# Recognizing a mixed surface on a bacterial FeS cluster biogenesis protein

A site that mixes nonpolar side chains, exposed backbone and charged groups asks several things of a partner at once. Its hydrocarbon has to be covered closely, any backbone groups stripped of water need new hydrogen bonds, and its charges must stay solvated or find counterparts. The target here, a bacterial FeS cluster biogenesis domain-containing protein, posed this problem to a 93-residue minibinder.

Target sequence: MKQKQIFEITDNAAKQIIKSSESTDSKDWPLRIAVNVSEDGKFNYLMGFDQSKEEDLRLKINSVEIIISPDSMIHLKNCKLDFVELDKGKGTREFIFLNPNDPAYTPPDDSLDENITHDL

Starting binder: SSEEMSAQDLMIYFLMSMAAVGKEELEEEGVKIPAELRRVPGEPDEEEAKAALRAYYEFMEKNEKKLRKAFKKVGMEEDFDELIELFKEALSQ

Predicted structure:
């Protein structure tokens, strides 16, 4: 079933977040996602398990409890959080933010069979 | 129409729109998002989803003039109109 999503967390990212929550004994803590935009327009992403604050928006997406402050949320419309291998052959996976609001974002190639996202 | 947005996506769209308008503009109009609306239900059944959507819609109706003014100040009046129509449509089932 295909749905329009305002913010997405892929299955790969959700599985890794849950795994990290368990391995760090943070199951009772939501994941904070934050975006700080520098004066030069650079997007800086932070992820970490944290206690909810009064101003936070609390979402549950793909079985992951997330908190986001309003100041960060305005930068995340139509963003997708994924967990992928960036360097072929290295086997290292990292979280990436596929974020149309980020000037450094390069949209993924939608041609056949390519699902690789390039993030600088 | 039936494949556009889930109830959860619609609630998130509302919250993102309110964040884009900004706390200062909302406070200037005397509007604050109630605590219960700052938490989007994760996997609601049909009845829970409708109850949540209704709570958002009722908030928008009760504060329509204030919200419209705040949205208009930041050039988002069309987004406010869309939110109202999307919630109304979602509740009409």
């Amino acid at each position: 079933m295909k749905q329009k999503q305002i913010f997405e967390i892929t299955d790969n990212a959700a599985k890794q977040i849950i795994k990290s929550s368990e391995s760090t004994d943070s199951k009772d803590w939501p994941l904070r996602i934050a975006v700080n935009v520098s004066e030069d327009g650079k997007f800086n992403y932070l992820m970490g398990f944290d206690q909810s604050k009064e101003e936070d928006l609390r979402l549950k997406i793909n079985s992951v409890e997330i908190i986001i402050s309003p100041d960060s949320m305005i930068h995340l419309k139509n963003c997708k959080l994924d967990f992928v291998e960036l360097d072929k052959g290295k086997g290292t996976r990292e979280f990436i933010f596929l974020n149309p609001n980020d000037p450094a974002y390069t949209p993924p190639d939608d041609s056949l069979d390519e699902n690789i996202t390039h993030d600088l | 129409s039936s494949e556009e947005m889930s109830a959860q996506d619609l609630m998130i769209y509302f919250l993102m729109s309110m964040a884009a308008v900004g706390k200062e503009e909302l406070e200037e109009e005397g509007v604050k998002i109630p605590a219960e609306l700052r938490r989007v239900p994760g996997e609601p059944d049909e009845e829970e989803a409708k109850a949540a959507l209704r709570a958002y819609y009722e908030f928008m109706e009760k504060n329509e003039k204030k919200l419209r003014k705040a949205f208009k100040k930041v050039g988002m009046e069309e987004d406010f109109d869309e939110l109202i129509e999307l919630f109304k449509e979602a509740l009409s089932q």

All structures and binding changes described here were computed by a structure prediction model, and none was measured.

In the starting complex, the binder's first helix laid I12, Y13, L15, M16 and A19 across a patch that included target I6, L57, P70 and M73. Binder Q8 hydrogen-bonded to the backbone of target K60, and the binder loop from R38 to V40 ran beside the target strand bearing R58 and L59. Each trial mutated the best design so far, called the parent, and was judged against it.

## Trial 1: M11Q, K32E and E85R

The combination of M11Q in the first helix, K32E in a loop and E85R in the fourth helix was predicted to bind better. None of the new side chains touched the target consistently, and K32 had only grazed target E54. Elsewhere, binder I12 gained packing against target L59 and binder V40 a backbone hydrogen bond with target K60, while binder M5 left target K4. The benefit may have been indirect and could not be assigned to one mutation. All three were carried forward.

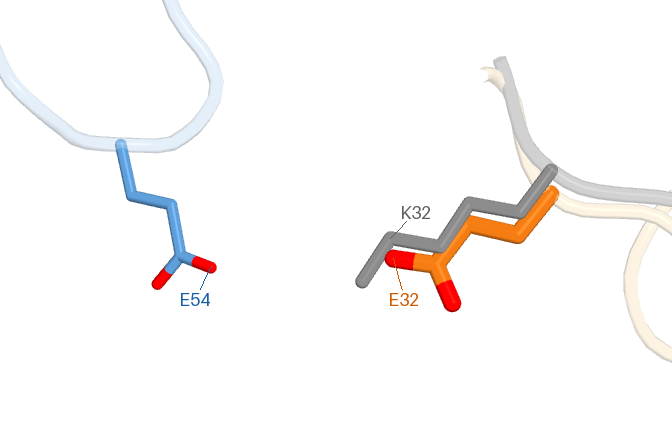
Binder mutation K32E is shown near target E54, with the old side chain gray, the new one orange and the target blue. In every panel, a dashed line is a polar contact in that particular model; the text goes by what most predictions agree on, which may be fewer bonds.

## Trial 2: S2L

S2L, in the binder's N-terminal loop, was predicted to be strongly deleterious. Neither the small polar serine nor the nonpolar leucine had a lasting partner on the target, so the contacts did not explain the loss. The parent was kept.

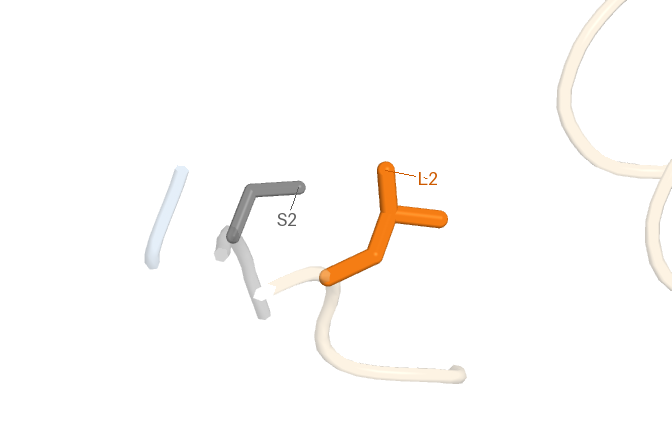
Binder mutation S2L is shown, with no target residue close enough to draw.

## Trial 3: E4R and E24G

With E4R in the N-terminal loop and E24G in the second helix, the design was predicted to bind far worse and was dropped. Binder E4 had brushed target Q3, whereas arginine lay against target M1. Binder position 24 stayed out of contact, and a salt bridge between binder R39 and target E65 disappeared. The charge reversal or glycine's tendency to loosen a helix could have been responsible.

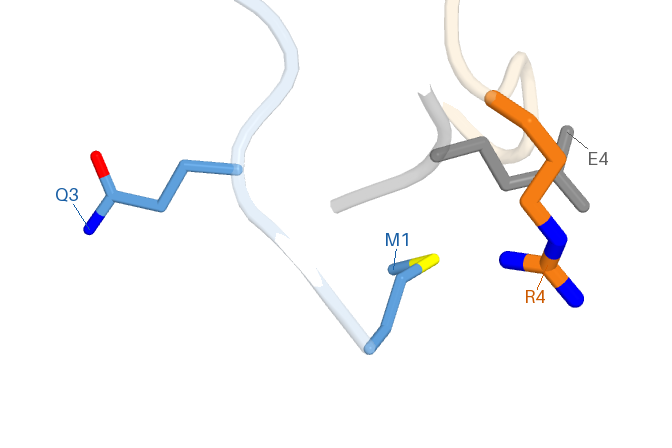
Binder mutation E4R is shown with target M1 and Q3.

## Trial 4: S17V

S17V, in the first helix, was predicted to be beneficial and was carried forward. Neither residue engaged the target steadily, and the only new proximity, between binder E32 and target E54, brought like charges together. Valine may have improved packing within the binder, but the interface contacts offered no explanation.

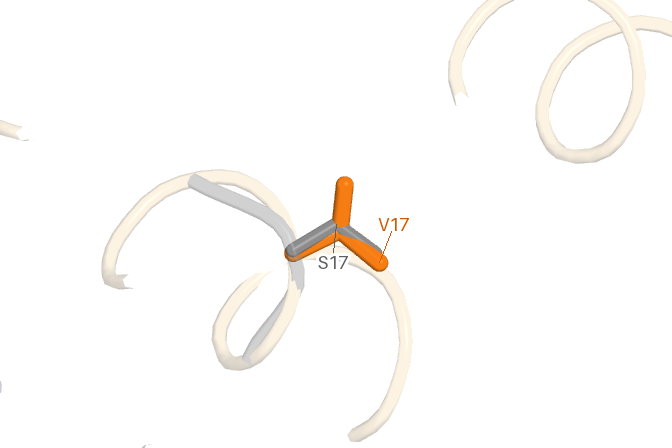
Binder mutation S17V is shown, with no target residue within drawing range.

## Trial 5: G22P

The loop mutation G22P was predicted to bind worse and was not kept. Position 22 made no regular target contact in either form. Binder A19 gained packing against target M73, but binder I12 lost target L59, binder D9 lost a hydrogen bond to the backbone of target I6, and binder E32 drew away from target E54. Proline restricts the backbone far more than glycine and may have shifted the preceding helix.

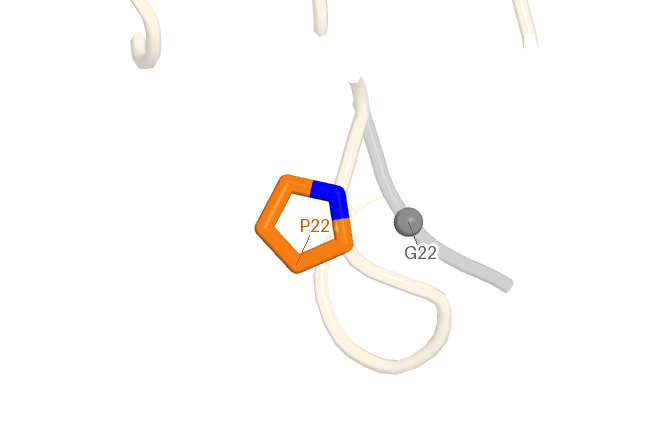
Binder mutation G22P is shown, with no target residue near enough to appear.

## Trial 6: E4Y and I12Y

E4Y and I12Y together were predicted to be strongly deleterious, and the parent stood. Binder E4 had only skimmed the target's N-terminus, but I12 had nestled against target I6 and L59. The variant could not be placed reliably on the target, so its contacts were unknown. A long, hydroxyl-bearing ring may have fitted poorly where isoleucine sat, although the mutations were not separated.

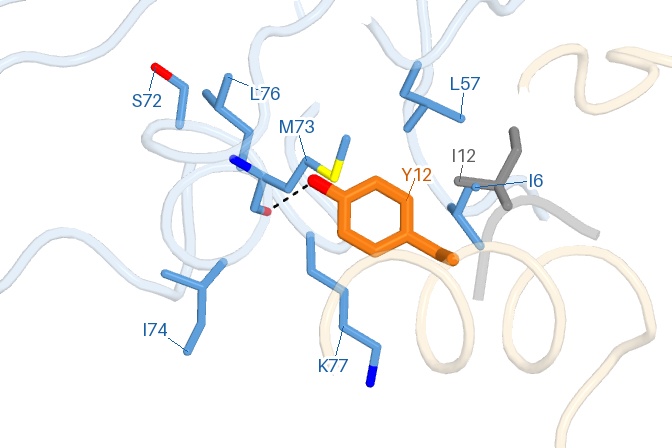
Binder mutation I12Y is shown with target residues including I6, L57, M73 and L76.

## Trial 7: R39E and G42R

Far worse binding was predicted for the loop mutations R39E and G42R, which were discarded. Binder R39 had rested against target R58, despite their like charges, and formed a salt bridge with target E65. Binder G42 had lain just within reach of target K60. The variant's placement was uncertain, but in the parent's geometry glutamate could have repelled target E65 and the new arginine target K60.

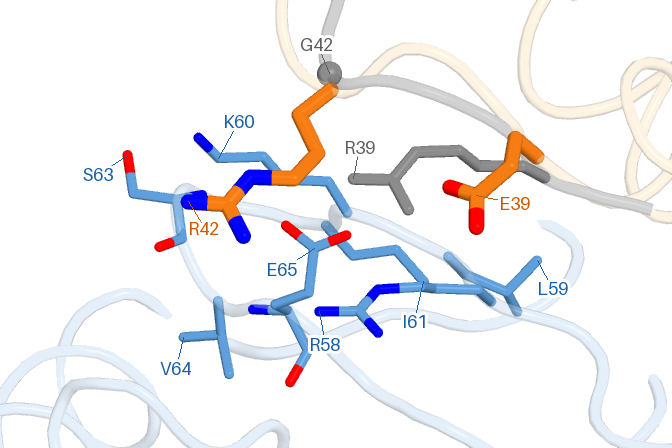
Binder mutations G42R and R39E are laid onto the parent's pose, beside target residues including R58, K60 and E65.

## Trial 8: Q8F

Q8F, in the first helix, was predicted to bind far worse and was rejected. The glutamine amide had hydrogen-bonded to the backbone of target K60, which a phenyl ring cannot do. No dependable binding geometry emerged. Because the mutation came alone, it suggested that this polar contact helped locate the helix, although the ring's bulk could also have mattered.

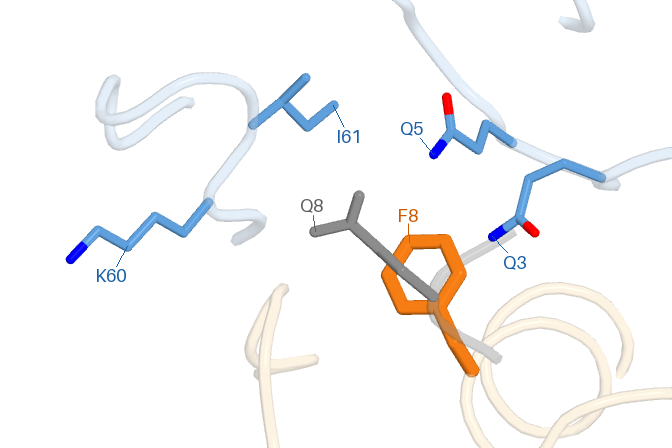
Binder mutation Q8F is shown with target Q3, Q5, K60 and I61.

## Trial 9: E4K, I12L and Y13H

The set E4K, I12L and Y13H was predicted to be highly deleterious and was set aside. Binder E4 had been peripheral, while I12 and Y13 had jointly covered target I6, with I12 also reaching target L59. The new complex was too uncertain to interpret. Leucine branches differently from isoleucine, and histidine is smaller and more polar than tyrosine, so the nonpolar fit may have suffered.

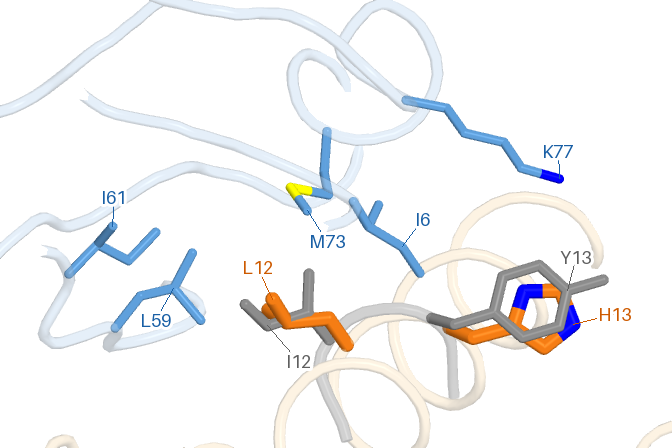
Binder mutations I12L and Y13H are shown with target I6, L59, I61, M73 and K77.

## Trial 10: S2L and A35R

The variant carrying the loop mutations S2L and A35R was predicted to bind better and became the parent. Alanine had made no persistent contact, whereas the long, cationic R35 formed a salt bridge with target E54. Binder E32 also ceased to sit near that carboxylate. At binder position 2, leucine gave up serine's faint contact with target M1. Better charge pairing was the likelier explanation, since S2L alone had fared badly in an earlier parent, but A35R was not tested alone.

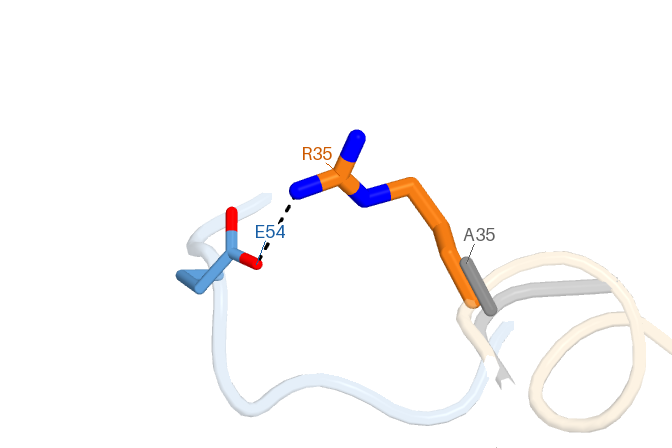
Binder mutation A35R is shown with target E54.

## Trial 11: A19F

For A19F, late in the first helix, the prediction was much worse binding, and alanine was retained. Its methyl group had met target P70, while the phenyl ring reached target L57 and M73 as well. However, binder D9 lost its hydrogen bond to the backbone of target I6. The ring may have levered the helix out of position, gaining local contact at the expense of overall fit.

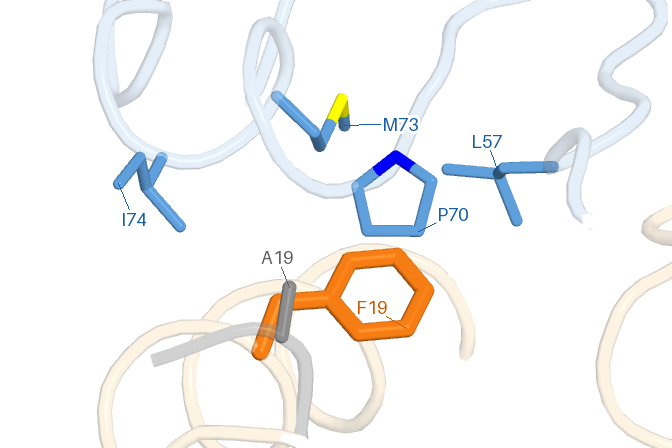
Binder mutation A19F is shown with target L57, P70, M73 and I74.

## Trial 12: E3W and G42Y

E3W and G42Y, both in loops, were predicted to be strongly deleterious and were not adopted. Binder E3 had leaned on target K4, and G42 had grazed target K60. The model found no trustworthy arrangement for the variant. Either large ring might have crowded the edge of the interface, or the loop might have needed glycine's flexibility.

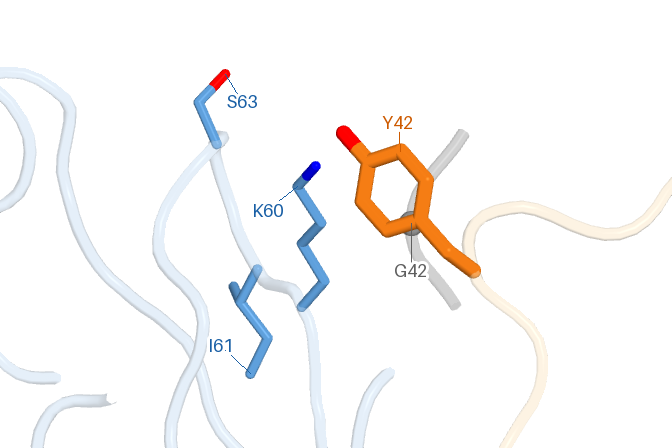
Binder mutation G42Y is shown with target K60, I61 and S63.

## Trial 13: S6H and Q8S

Pairing S6H with Q8S gave a design predicted to bind far worse, leaving the parent in place. Binder S6, in the N-terminal loop, had lightly touched target Q3, and Q8 had bonded to the backbone of target K60. The new contacts could not be established. Serine can hydrogen-bond but may have been too short to replace glutamine, and a cost from histidine could not be excluded.

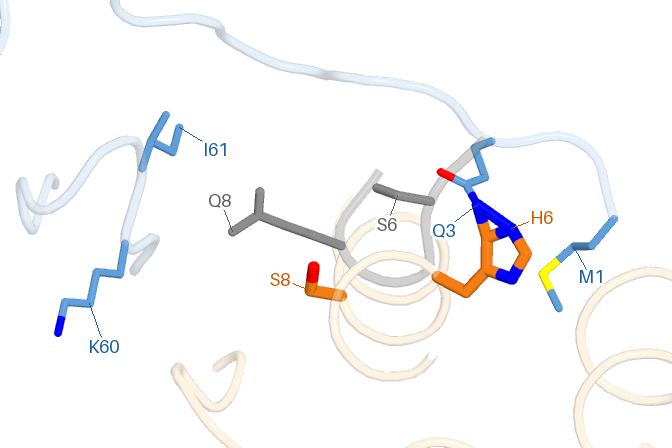
Binder mutations S6H and Q8S are shown with target M1, Q3, K60 and I61.

## Trial 14: S6H, M16Y and V40Y

S6H, M16Y and V40Y were jointly predicted to be very deleterious and were dropped. Binder S6 had been marginal, but M16 had fitted against target I6, M73 and K77. Binder V40 had touched target L59 while pairing its backbone with target R58 and K60. The variant's position was unresolved. Rigid tyrosine rings may have overfilled spaces suited to flexible methionine and compact valine.

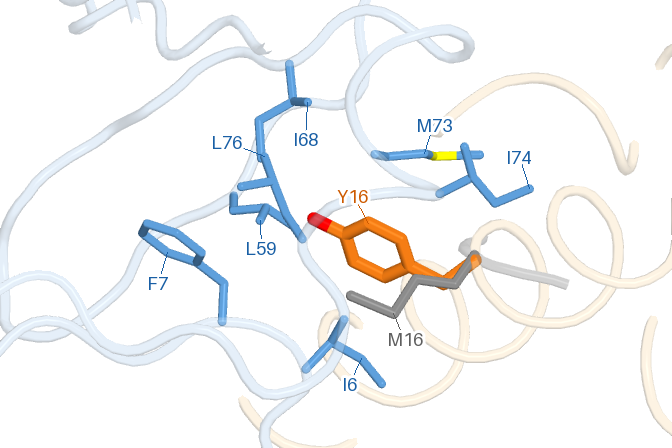
Binder mutation M16Y is shown with target residues including I6, F7, M73 and L76.

## Trial 15: A19K

A19K was predicted to bind far worse, so the parent remained. Alanine had sat against target P70, and the lysine variant had no well-defined placement. Burying a charge may have been costly, but the similar outcome with uncharged phenylalanine pointed to limited room as the shared cause.

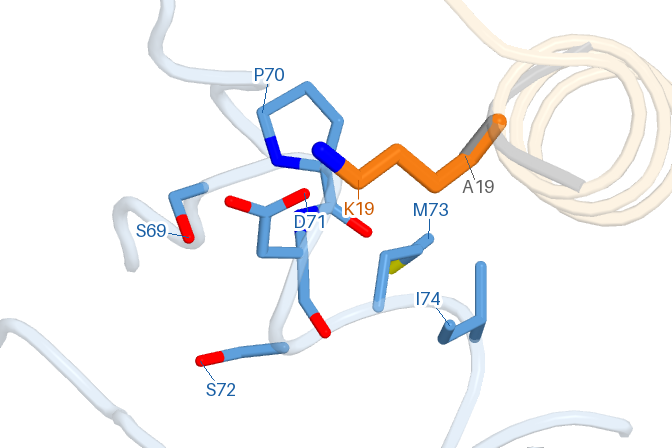
Binder mutation A19K is laid onto the parent's pose, beside target residues including P70, D71, M73 and I74.

## Trial 16: R38I and V40E

A strongly deleterious effect was predicted for the loop mutations R38I and V40E, and neither was kept. Binder R38 had engaged both the carboxylate and the backbone of target E54, lain against target L57 and paired its own backbone with target R58. Binder V40 had continued that pairing and covered target L59. No reliable complex was obtained. Isoleucine lacks arginine's polar head, and glutamate would put charge against a leucine, so either could have unsettled the loop.

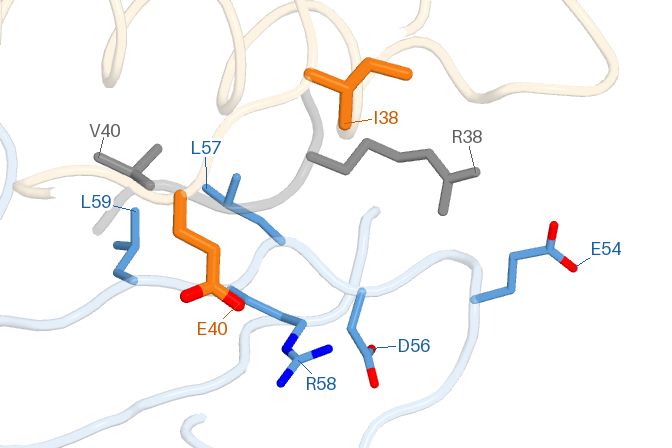
Binder mutations V40E and R38I are shown with target E54, D56, L57, R58 and L59.

## Trial 17: E4S

E4S was predicted to be neutral, and the parent was retained. Serine brushed target Q3 much as glutamate had, while neighboring binder E3 lost its packing against target K4. Neither that packing nor the negative charge at binder position 4 appeared essential.

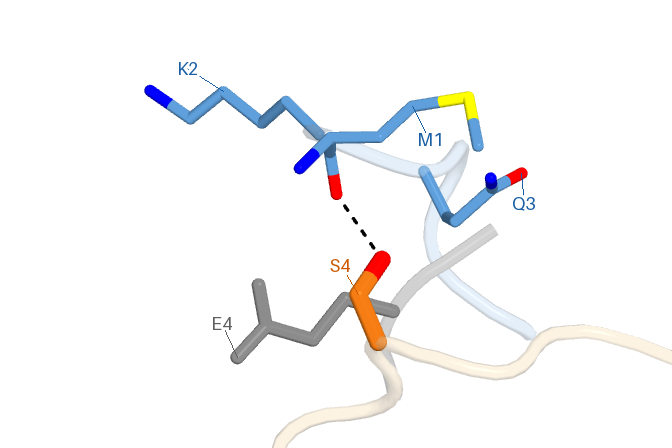
Binder mutation E4S is shown with target M1, K2 and Q3.

## Trial 18: E3K and A20F

With E3K in the N-terminal loop and A20F in the first helix, the binder was predicted to bind much worse, and both were discarded. Lysine lost glutamate's contact with target K4, while phenylalanine pressed against target I74, which alanine had scarcely reached. The hydrogen bond from binder D9 to target I6 vanished, as it had with A19F. Bulk may again have displaced the helix, although repulsion between the lysines was also possible.

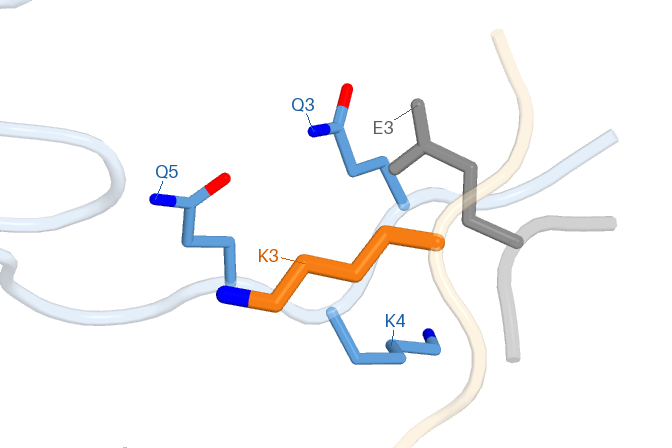
Binder mutation E3K is shown with target Q3, K4 and Q5.

## Trial 19: E4R and Q8K

E4R with Q8K was predicted to be strongly deleterious and was not carried forward. Binder E4 had just reached target Q3, and Q8 had hydrogen-bonded to the backbone of target K60. The variant could not be positioned with any certainty. Replacing a neutral amide with a cation near a target lysine may have hurt, but E4R had also appeared in an unfavorable pair in trial 3.

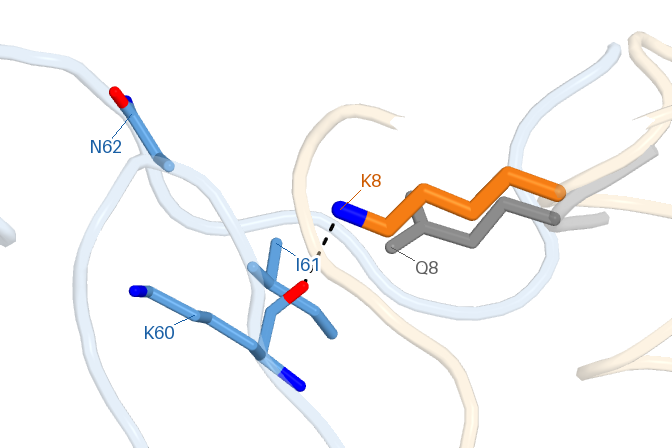
Binder mutation Q8K is shown with target K60, I61 and N62.

## The resulting design

The best design was that of trial 10, which carried S2L, M11Q, S17V, K32E, A35R and E85R. It was predicted to bind far better than the starting binder, and its interface was modelled with confidence.

Final binder: SLEEMSAQDLQIYFLMVMAAVGKEELEEEGVEIPRELRRVPGEPDEEEAKAALRAYYEFMEKNEKKLRKAFKKVGMEEDFDELIRLFKEALSQ

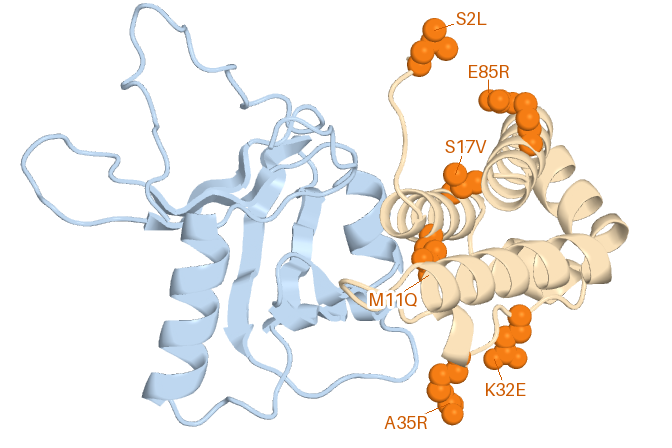
The whole final complex is shown with the target pale blue, the binder pale orange and the side chains that differ from the start as orange spheres.

## What this target asks of a binder

The predictions favored keeping the first helix's original contact face. Binder I12, Y13, L15 and M16 supplied largely nonpolar side chains for target I6, L57, L59, I61 and M73, and a small alanine at binder position 19 suited target P70. Binder Q8 and D9 added hydrogen bonds to the target backbone at K60 and I6. Beside the helix, the favored loop had R38 and a compact, nonpolar V40 pairing their backbones with the target strand, while binder R35 and R38 offered positive charge to target E54.

The predicted gains came from mutations outside this core, most of them without direct target contact. The predictions disfavored replacing binder Q8, enlarging A19 or putting proline at position 22. They also went against variants with aromatic rings at binder positions 12, 16, 20, 40 or 42, or with altered charges between positions 38 and 42, although those mutations were tested only in combinations. Overall, the modelled preference was for a close nonpolar fit without added bulk, intact hydrogen bonds to the target backbone, and complementary charge at the rim.